# Antibody Fv design against a Bacillales sigma factor-like helix-turn-helix DNA-binding protein

Target: MLNTLTPEEKEREQRIIIKRLIEHYNLFYQLISFPEDIIPKVDLDMAINSLDDLERKIIILTCLEGYTYRQVENILGIPRTTIGDLKKQAIDKIVKKCMEI

Starting Fv, numbered sequentially along each chain: VH: QVQLLESGGKLVKPGGSLRLSCAASGFTFSNYAMIWIRQAPGKGLEWISYISERRGTAIYADSLMGRFTISRDNAKNSLYLQMNSLRTEDTAVYYCARENREPDNWFHYLGALLHWGQGTLVTVSS VL: DIVMTQSPLSLPVTPGEPASISCRSSQSVQTNNGLLLLEWYLQKPGQSPQLLIYLASIRASGVPDRFSGSGSGTDFTLKISRVEAEDAGVYYCMQAFRLPGTFGGGTKVEIK

This is the structural model for those sequences.
């Protein structure tokens, strides 16, 4: 199936896969094996570390620790709408960084 | 090698304003979030404000009641605290601190304050 | 805010003897994944605070192994196995779970 995709379609699918990996990072972080064939863990961790500190905190709290936006609002003292916006921007930045490899 | 140096602390009257500076060197300033912490004479430490490195998003302790503004100039490697409507209770040594950002295992916590400046004394008195 | 309560307020210690400092938080500082976001700082006379322990039990770089931290949920302990003269100062716990971070009231360790 992937062999019939255009380069643009393959990139789109890889972006979706990487986004899901980030959103469920706590599952993969706790597993015996990280899916290195999708992206090396070192490269994903470096992309997360390249974020602005508040963006990185939001990714860690929501994607690794599993907190809700309401809980993160209490933890960081910023509005839930801001958390949602920053998380989306952070994920897009991580995906972009990972695809540049 | 990391150095943080606060300045601008002086005696001011209640209701006055003062701007503190923190000069950073020995690291890439634009890669680190920064924090202001104060200590009233003979008292404990109080976290007062935070600013992220690139977006410049600021977070404040509720006790400040909107009187203080944290800012940064990454081109000048400088952190600032603008203090308005000063009260005698604001008398303190003010420290800047850099949030720890070391990789690998820190992903799971909000940071630690490994690097502090030496502090600058603000006295608010008639 | 999360209130941090330390005891004792003052702790005179003979050099070479152990010391133990307690810190209690008004609510849990443990994350969903089990991380304890509790830190210990030492402020020596006339100096800025210095980080000793983070994540409740991990020594910061350059901190001697005579310092150890432990705890769970809301109750934390800093131990110094054999106190030395340079350990004198005020010890603070701090929660790093919520912003703003909050410090305990301090424990003054004095060398007798």
């Amino acid at each position: 199936m992937l062999n019939t995709l255009t380069p643009e379609e393959k990139e789109r699918e890889q972006r979706i896969i990487i986004k899901r990996l980030i959103e469920h990072y706590n599952l993969f972080y706790q597993l015996i094996s990280f899916p290195e064939d999708i992206i090396p863990k070192v490269d994903l961790d470096m992309a997360i570390n390249s974020l602005d500190d508040l963006e990185r905190k939001i990714i860690i709290l929501t994607c690794l620790e599993g907190y809700t936006y309401r809980q993160v609002e209490n933890i960081l003292g910023i509005p839930r709408t801001t958390i949602g916006d920053l998380k989306k921007q952070a994920i897009d930045k991580i995906v972009k960084k990972c695809m540049e490899i | 090698q990391v150095q943080l140096l606060e300045s601008g602390g002086k005696l001011v009257k209640p209701g006055g304003s003062l701007r503190l500076s923190c000069a950073a060197s020995g690291f890439t300033f634009s890669n680190y979030a920064m924090i202001w912490i104060r200590q009233a004479p003979g008292k404990g430490l109080e976290w007062i404000s935070y600013i992220s490195e690139r977006r410049g998003t600021a977070i404040y302790a509720d006790s400040l009641m909107g009187r203080f503004t944290i800012s940064r100039d990454n081109a000048k490697n400088s952190l600032y605290l603008q203090m308005n409507s000063l009260r005698t209770e604001d008398t303190a040594v003010y420290y800047c601190a850099r949030e720890n950002r070391e990789p690998d295992n820190w992903f799971h916590y909000l940071g630690a304050l490994l690097h502090w400046g030496q502090g600058t004394l603000v006295t608010v008195s008639s | 805010d999360i209130v941090m309560t330390q005891s004792p307020l003052s702790l005179p210690v003979t050099p070479g003897e152990p010391a133990s400092i307690s810190c209690r938080s008004s609510q849990s500082v443990q994350t969903n994944n089990g991380l304890l976001l509790l830190e210990w700082y030492l402020q020596k006379p006339g100096q800025s605070p210095q980080l000793l322990i983070y994540l409740a039990s991990i020594r910061a770089s350059g901190v001697p192994d005579r310092f150890s931290g432990s705890g769970s949920g809301t109750d934390f302990t800093l131990k110094i196995s054999r106190v030395e003269a340079e350990d004198a100062g005020v010890y603070y716990c701090m929660q790093a779970f919520r912003l703003p971070g909050t410090f305990g009231g301090g424990t003054k360790v004095e060398i007798k």

All structures and outcomes here are computed predictions, not measurements.

## Heavy Arg55Glu and light Leu99Tyr

What do these mutations do to binding? It is predicted to strengthen, and both enter the baseline, the best design so far.

In CDR-H2, heavy Glu55 gives up a salt bridge to target Glu55 and sits among acids, but removes a positive charge near target Lys93. In CDR-L3, light Tyr99 keeps leucine's contacts with target Ile75 and Leu76 and adds a hydrogen bond to target Lys57. Either mutation could explain the gain.

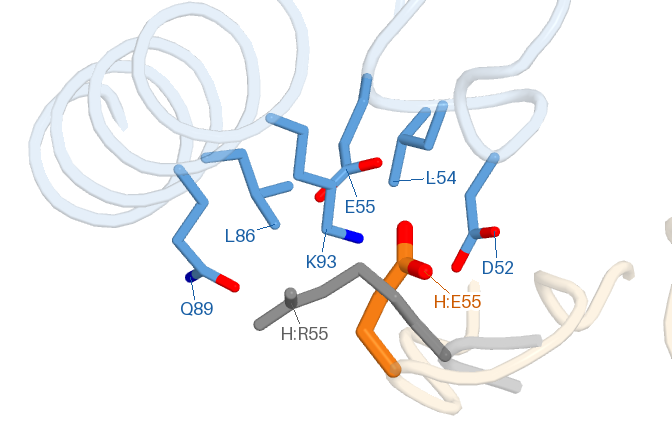
Heavy Arg55Glu near target Asp52, Glu55 and Lys93, with the old side chain gray, the new orange and target residues blue. In every panel, a dashed line is a polar contact in that particular model; the discussion ignores those that don't recur across predictions.

## Heavy Tyr50Pro and Arg54Val

What happens to binding in this variant? Predicted binding drops sharply.

In the baseline's CDR-H2, heavy Tyr50 hydrogen-bonds to target Asp53, and heavy Arg54 forms a salt bridge with target Asp52. Neither replacement side chain can do likewise, but the variant cannot be placed reliably, so its contacts are unknown.

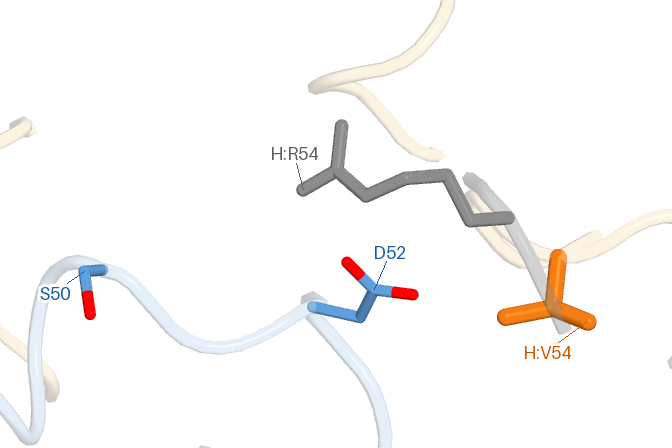
Heavy Arg54Val, overlaid on the baseline pose, near target Ser50 and Asp52.

## Heavy Arg54Phe and Arg101Tyr

Is this pair an upgrade over the baseline? No, it is a large predicted downgrade.

Phenylalanine cannot keep the salt bridge to target Asp52. In CDR-H3, heavy Arg101 bonds to the backbone of target Asn49, which tyrosine may fail to reproduce. No dependable complex emerges to settle the cause.

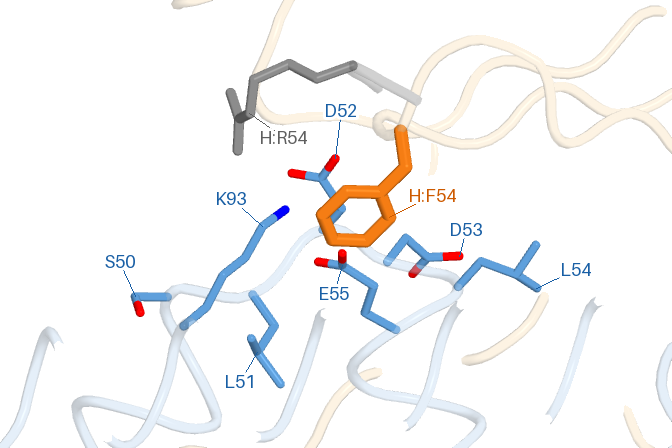
Heavy Arg54Phe, overlaid on the baseline pose, near target Asp52 and Glu55.

## Heavy Ser52Leu and Tyr109Phe

How do these mutations affect binding? It is expected to become much weaker.

Heavy Ser52 only grazes target Leu54, whereas leucine presses against target Asp53 and Leu54. Heavy Arg54 loses its backbone bond to target Asp52, suggesting crowding. Heavy Phe109 still meets target Ile60 and Leu61 but loses contact with Lys57.

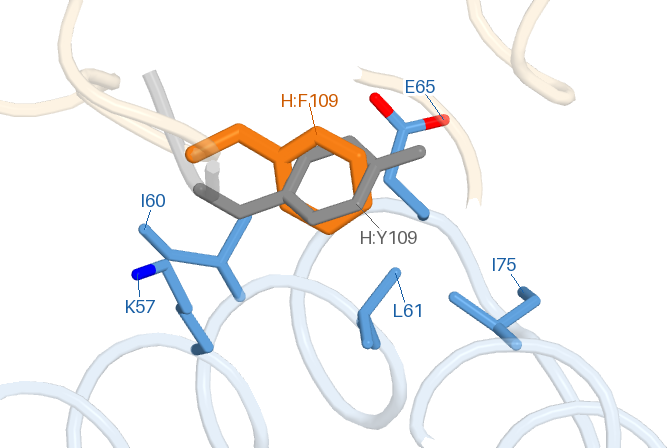
Heavy Tyr109Phe beside target Lys57, Ile60 and Leu61.

## Heavy Ser52Thr and Glu53Leu

Where does binding go with this pair? It falls steeply in the prediction.

Despite the nearby negative charge of target Asp52, heavy Glu53 rests against it and bonds to the backbone of target Asp53. Leucine lacks that polar character, and threonine adds bulk next door. Without a trustworthy pose, both explanations are tentative.

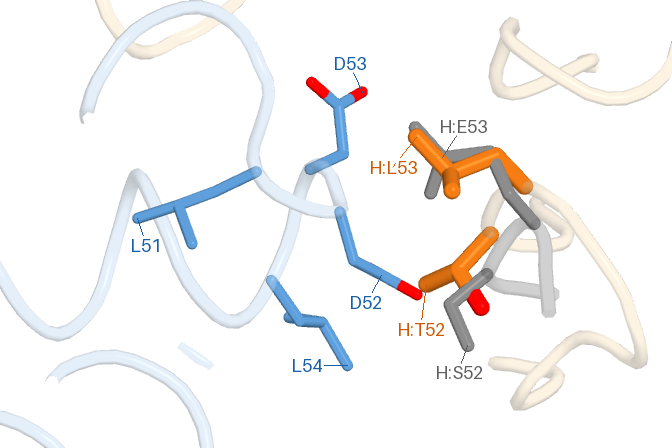
Heavy Glu53Leu and Ser52Thr near target Asp52, Asp53 and Leu54.

## Heavy Ala33Leu and light Asn32Gln

Does this pair improve on the baseline? No, it is a predicted sideways move and is not kept.

In CDR-L1, light Gln32 preserves asparagine's amide and its contacts with target Glu65 and Tyr67. In CDR-H1, heavy Leu33 adds a backbone hydrogen bond with target Asp53, while heavy Tyr50 loses its bond there. Gains and losses may cancel.

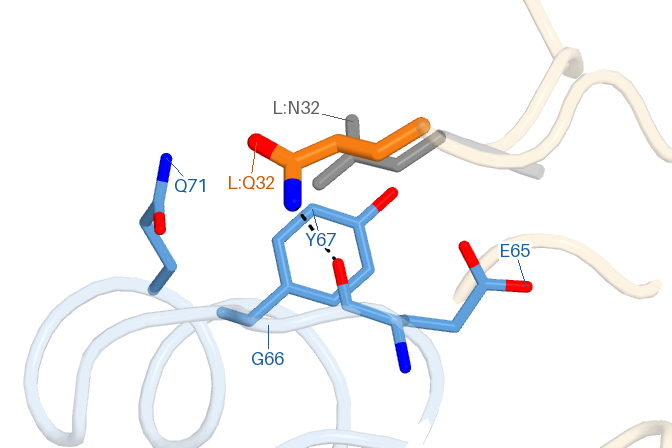
Light Asn32Gln beside target Glu65 and Tyr67.

## Heavy Arg101Glu and light Asn33Phe

What consequence do these mutations have? Modelled binding becomes weaker.

Glutamate might seem suited to nearby target Arg56, but heavy Glu101 finds no lasting contact and forfeits the bond to target Asn49. Light Phe33 adds packing against target Asn26 and Leu64 but loses asparagine's bond to the latter's backbone. Either lost bond could matter.

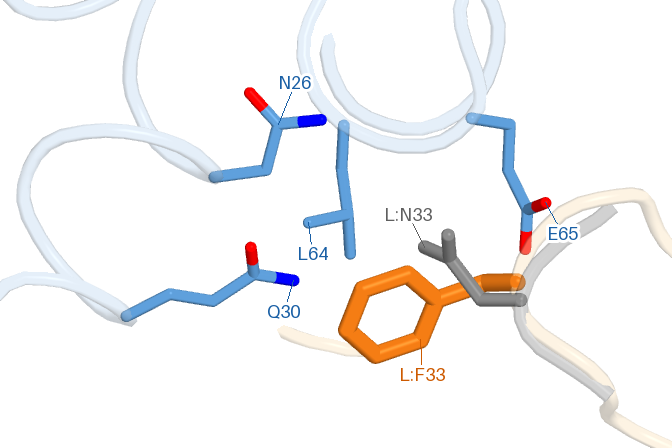
Light Asn33Phe near target Asn26, Leu64 and Glu65.

## Heavy Phe107Tyr and light Arg98Tyr

What happens to binding with these tyrosines? It is predicted to rise, and both join the baseline.

Heavy Tyr107 trades packing against target Leu64 for glancing contacts with target Tyr25, Tyr29, Ile60 and Leu64. Light Tyr98 lies against target Asn74 as well as Ile75, which arginine already reaches. Its ring may cover this helix better, though the trial cannot separate the mutations.

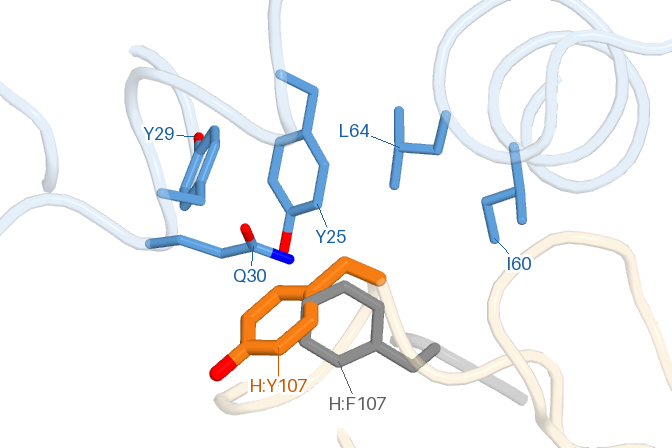
Heavy Phe107Tyr among target Tyr25, Tyr29, Ile60 and Leu64.

## Heavy Tyr109Leu and light Leu35Gln

Is this combination an upgrade? Yes, according to the prediction, and both mutations carry forward.

In the baseline, heavy Tyr109 now packs only against target Lys57, while leucine also reaches the hydrophobic Ile60 and Leu61 on that helix. Light Gln35 turns a faint contact with target Glu65 into a hydrogen bond. Each plausibly matches its surroundings better.

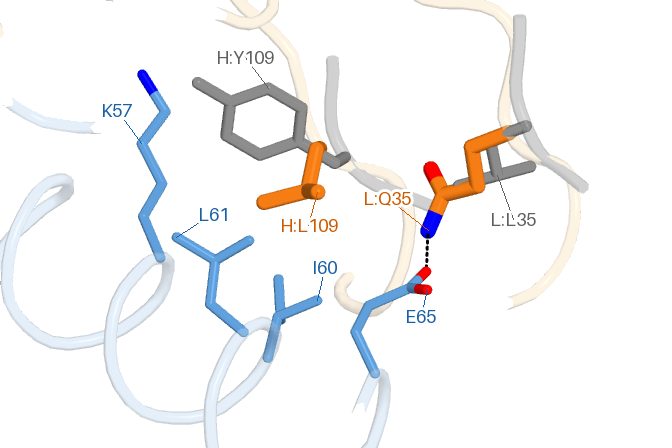
Heavy Tyr109Leu and light Leu35Gln with target Lys57, Ile60, Leu61 and Glu65.

## Heavy Arg54Ala and Leu109Phe

What effect does this pair have? Computed binding is about unchanged, so the baseline stays.

Heavy Ala54 loses the salt bridge to target Asp52 but retains the backbone bond. Heavy Phe109 covers the same target residues as leucine. The salt bridge therefore looks dispensable, hinting that earlier losses involving heavy Arg54 owe more to the accompanying mutations.

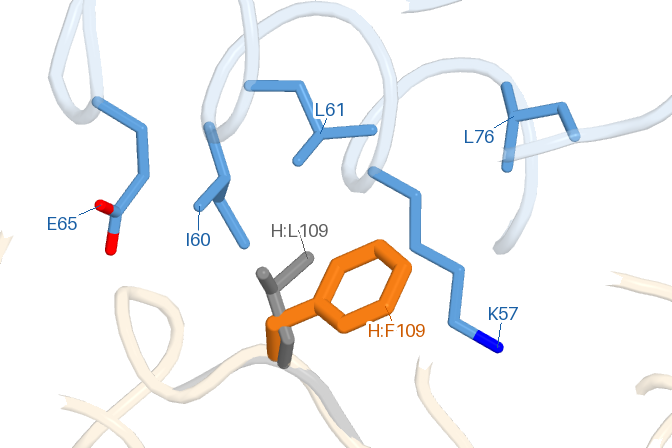
Heavy Leu109Phe against target Lys57, Ile60 and Leu61.

## Heavy Ile59Phe and light Tyr99Arg

How does binding fare in this variant? It is expected to go down.

Light Arg99 replaces a hydrogen bond to target Lys57 with a potentially repulsive positive charge. Heavy Phe59 meets target Gly77 instead of Ile78, and heavy Ala33 and Tyr50 lose hold of target Asp53. Either mutation may contribute.

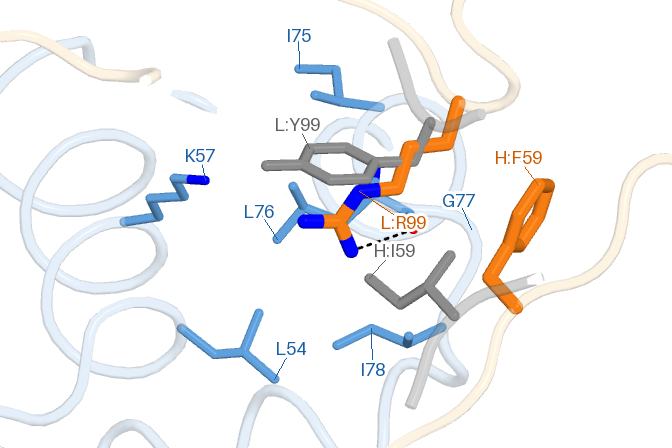
Light Tyr99Arg and heavy Ile59Phe near target Lys57, Gly77 and Ile78.

## Heavy Tyr50Leu and His108Lys

Is this variant a step up? No, it is modelled as a large step down.

Heavy Leu50 packs against target Leu54 but loses tyrosine's hydrogen bonds to that residue's backbone and to target Asp53. Heavy position 108 merely brushes target Ile60 either way. Both trials replacing heavy Tyr50 fare badly, suggesting that its bonds matter.

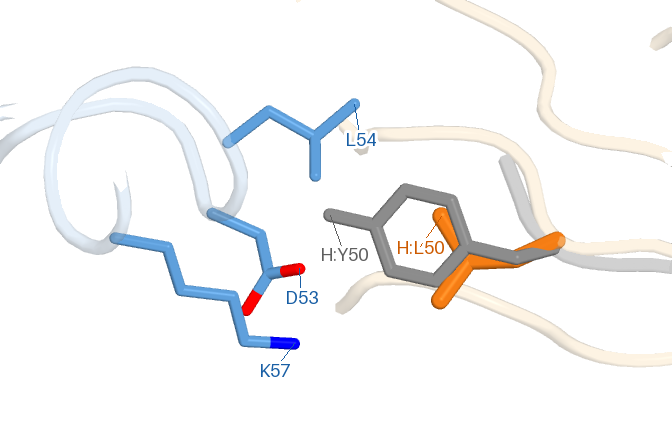
Heavy Tyr50Leu beside target Asp53, Leu54 and Lys57.

## Light Gln35Leu and Tyr98Arg

What does restoring these starting residues do? Predicted binding becomes much weaker.

Light Leu35 loses the hydrogen bond to target Glu65, while light Arg98 still touches target Ile75. Elsewhere, heavy Leu110 loses its backbone bond to target Lys57. At least one of light Gln35 and Tyr98 appears important, with the contacts pointing toward glutamine.

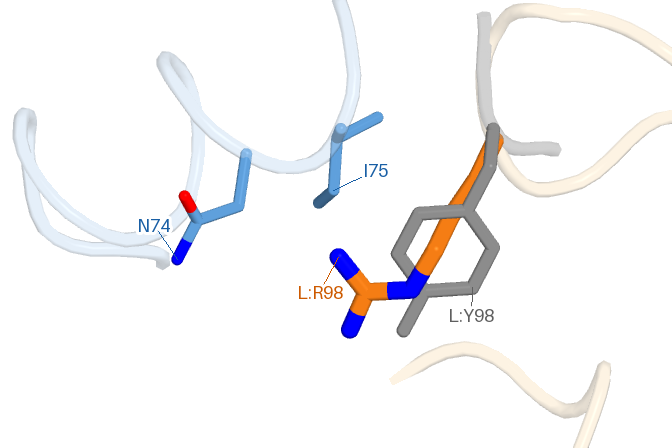
Light Tyr98Arg near target Asn74 and Ile75.

## Heavy Leu109Phe and Leu110Val

What becomes of binding here? It is predicted to stay about level, and neither mutation is kept.

Heavy Phe109 again preserves packing along target Lys57, Ile60 and Leu61. Heavy position 110 bonds to target Lys57 through its backbone before and after, which may explain why valine serves as well.

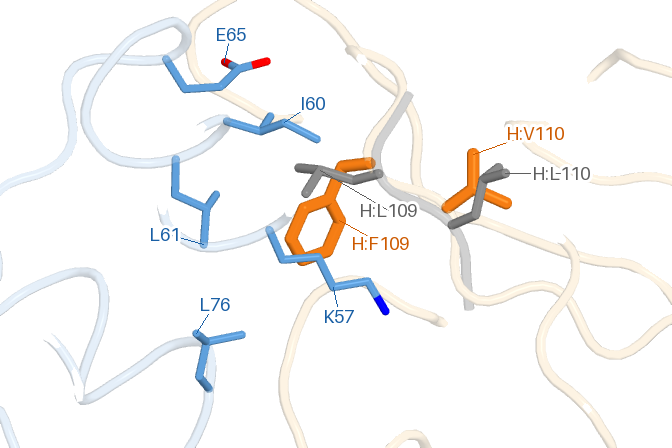
Heavy Leu109Phe and Leu110Val near target Lys57, Ile60 and Leu61.

## Heavy Tyr107Ile and light Asn33Phe

Does this pair upgrade the baseline? No, the prediction is a downgrade.

Heavy Ile107 contacts target Leu64 instead of Tyr25. Light Phe33 reaches target Asn26 but again sacrifices the bond to the backbone of target Leu64. That repeated loss suggests asparagine suits this spot, although neither trial isolates it.

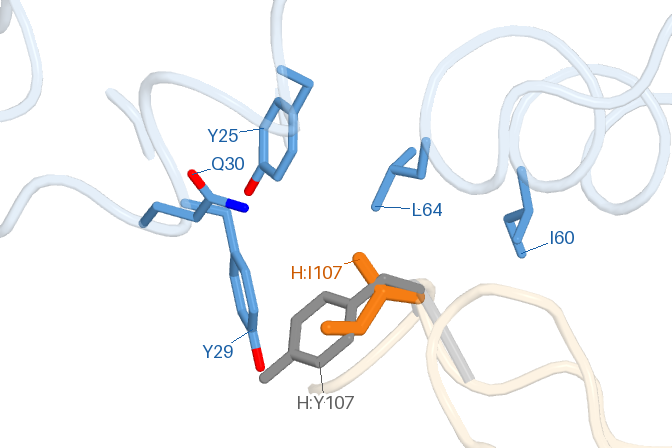
Heavy Tyr107Ile near target Tyr25 and Leu64.

## What this target wants from a binder

The best design combines heavy Arg55Glu, Phe107Tyr and Tyr109Leu with light Leu35Gln, Arg98Tyr and Leu99Tyr. It is predicted to bind far better than the start, with a confidently modelled interface.

Its sequence: VH: QVQLLESGGKLVKPGGSLRLSCAASGFTFSNYAMIWIRQAPGKGLEWISYISEREGTAIYADSLMGRFTISRDNAKNSLYLQMNSLRTEDTAVYYCARENREPDNWYHLLGALLHWGQGTLVTVSS VL: DIVMTQSPLSLPVTPGEPASISCRSSQSVQTNNGQLLLEWYLQKPGQSPQLLIYLASIRASGVPDRFSGSGSGTDFTLKISRVEAEDAGVYYCMQAFYYPGTFGGGTKVEIK

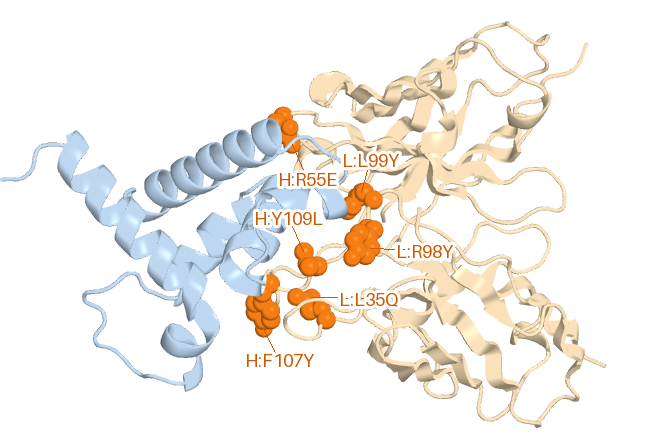
The final complex, with the target pale blue, the binder pale orange and mutated side chains as orange spheres.

The predictions favor hydrogen-bonding partners for the target's charged residues: heavy Tyr50 for target Asp53, light Tyr99 for target Lys57, and amides at light 32, 33 and 35 around target Glu65. Heavy Glu53 and Arg101 bond to the target's backbone, and heavy Glu99, never varied, forms a salt bridge with target Lys57.

They also favor hydrophobic cover, with leucine or phenylalanine at heavy 109 over target Ile60 and Leu61. Aromatic rings at light 97 and 98 meet target Ile75, and heavy Tyr107 meets target Tyr25. The unvaried heavy Trp106 spans target Tyr25, Ile48, Ile60 and Leu64.

Because mutations come in pairs, the cautions are inferences: avoid extra bulk at heavy 52, positive charge at light 99, and trading hydrogen bonds for nonpolar packing at heavy 50 or 53 and light 33 or 35.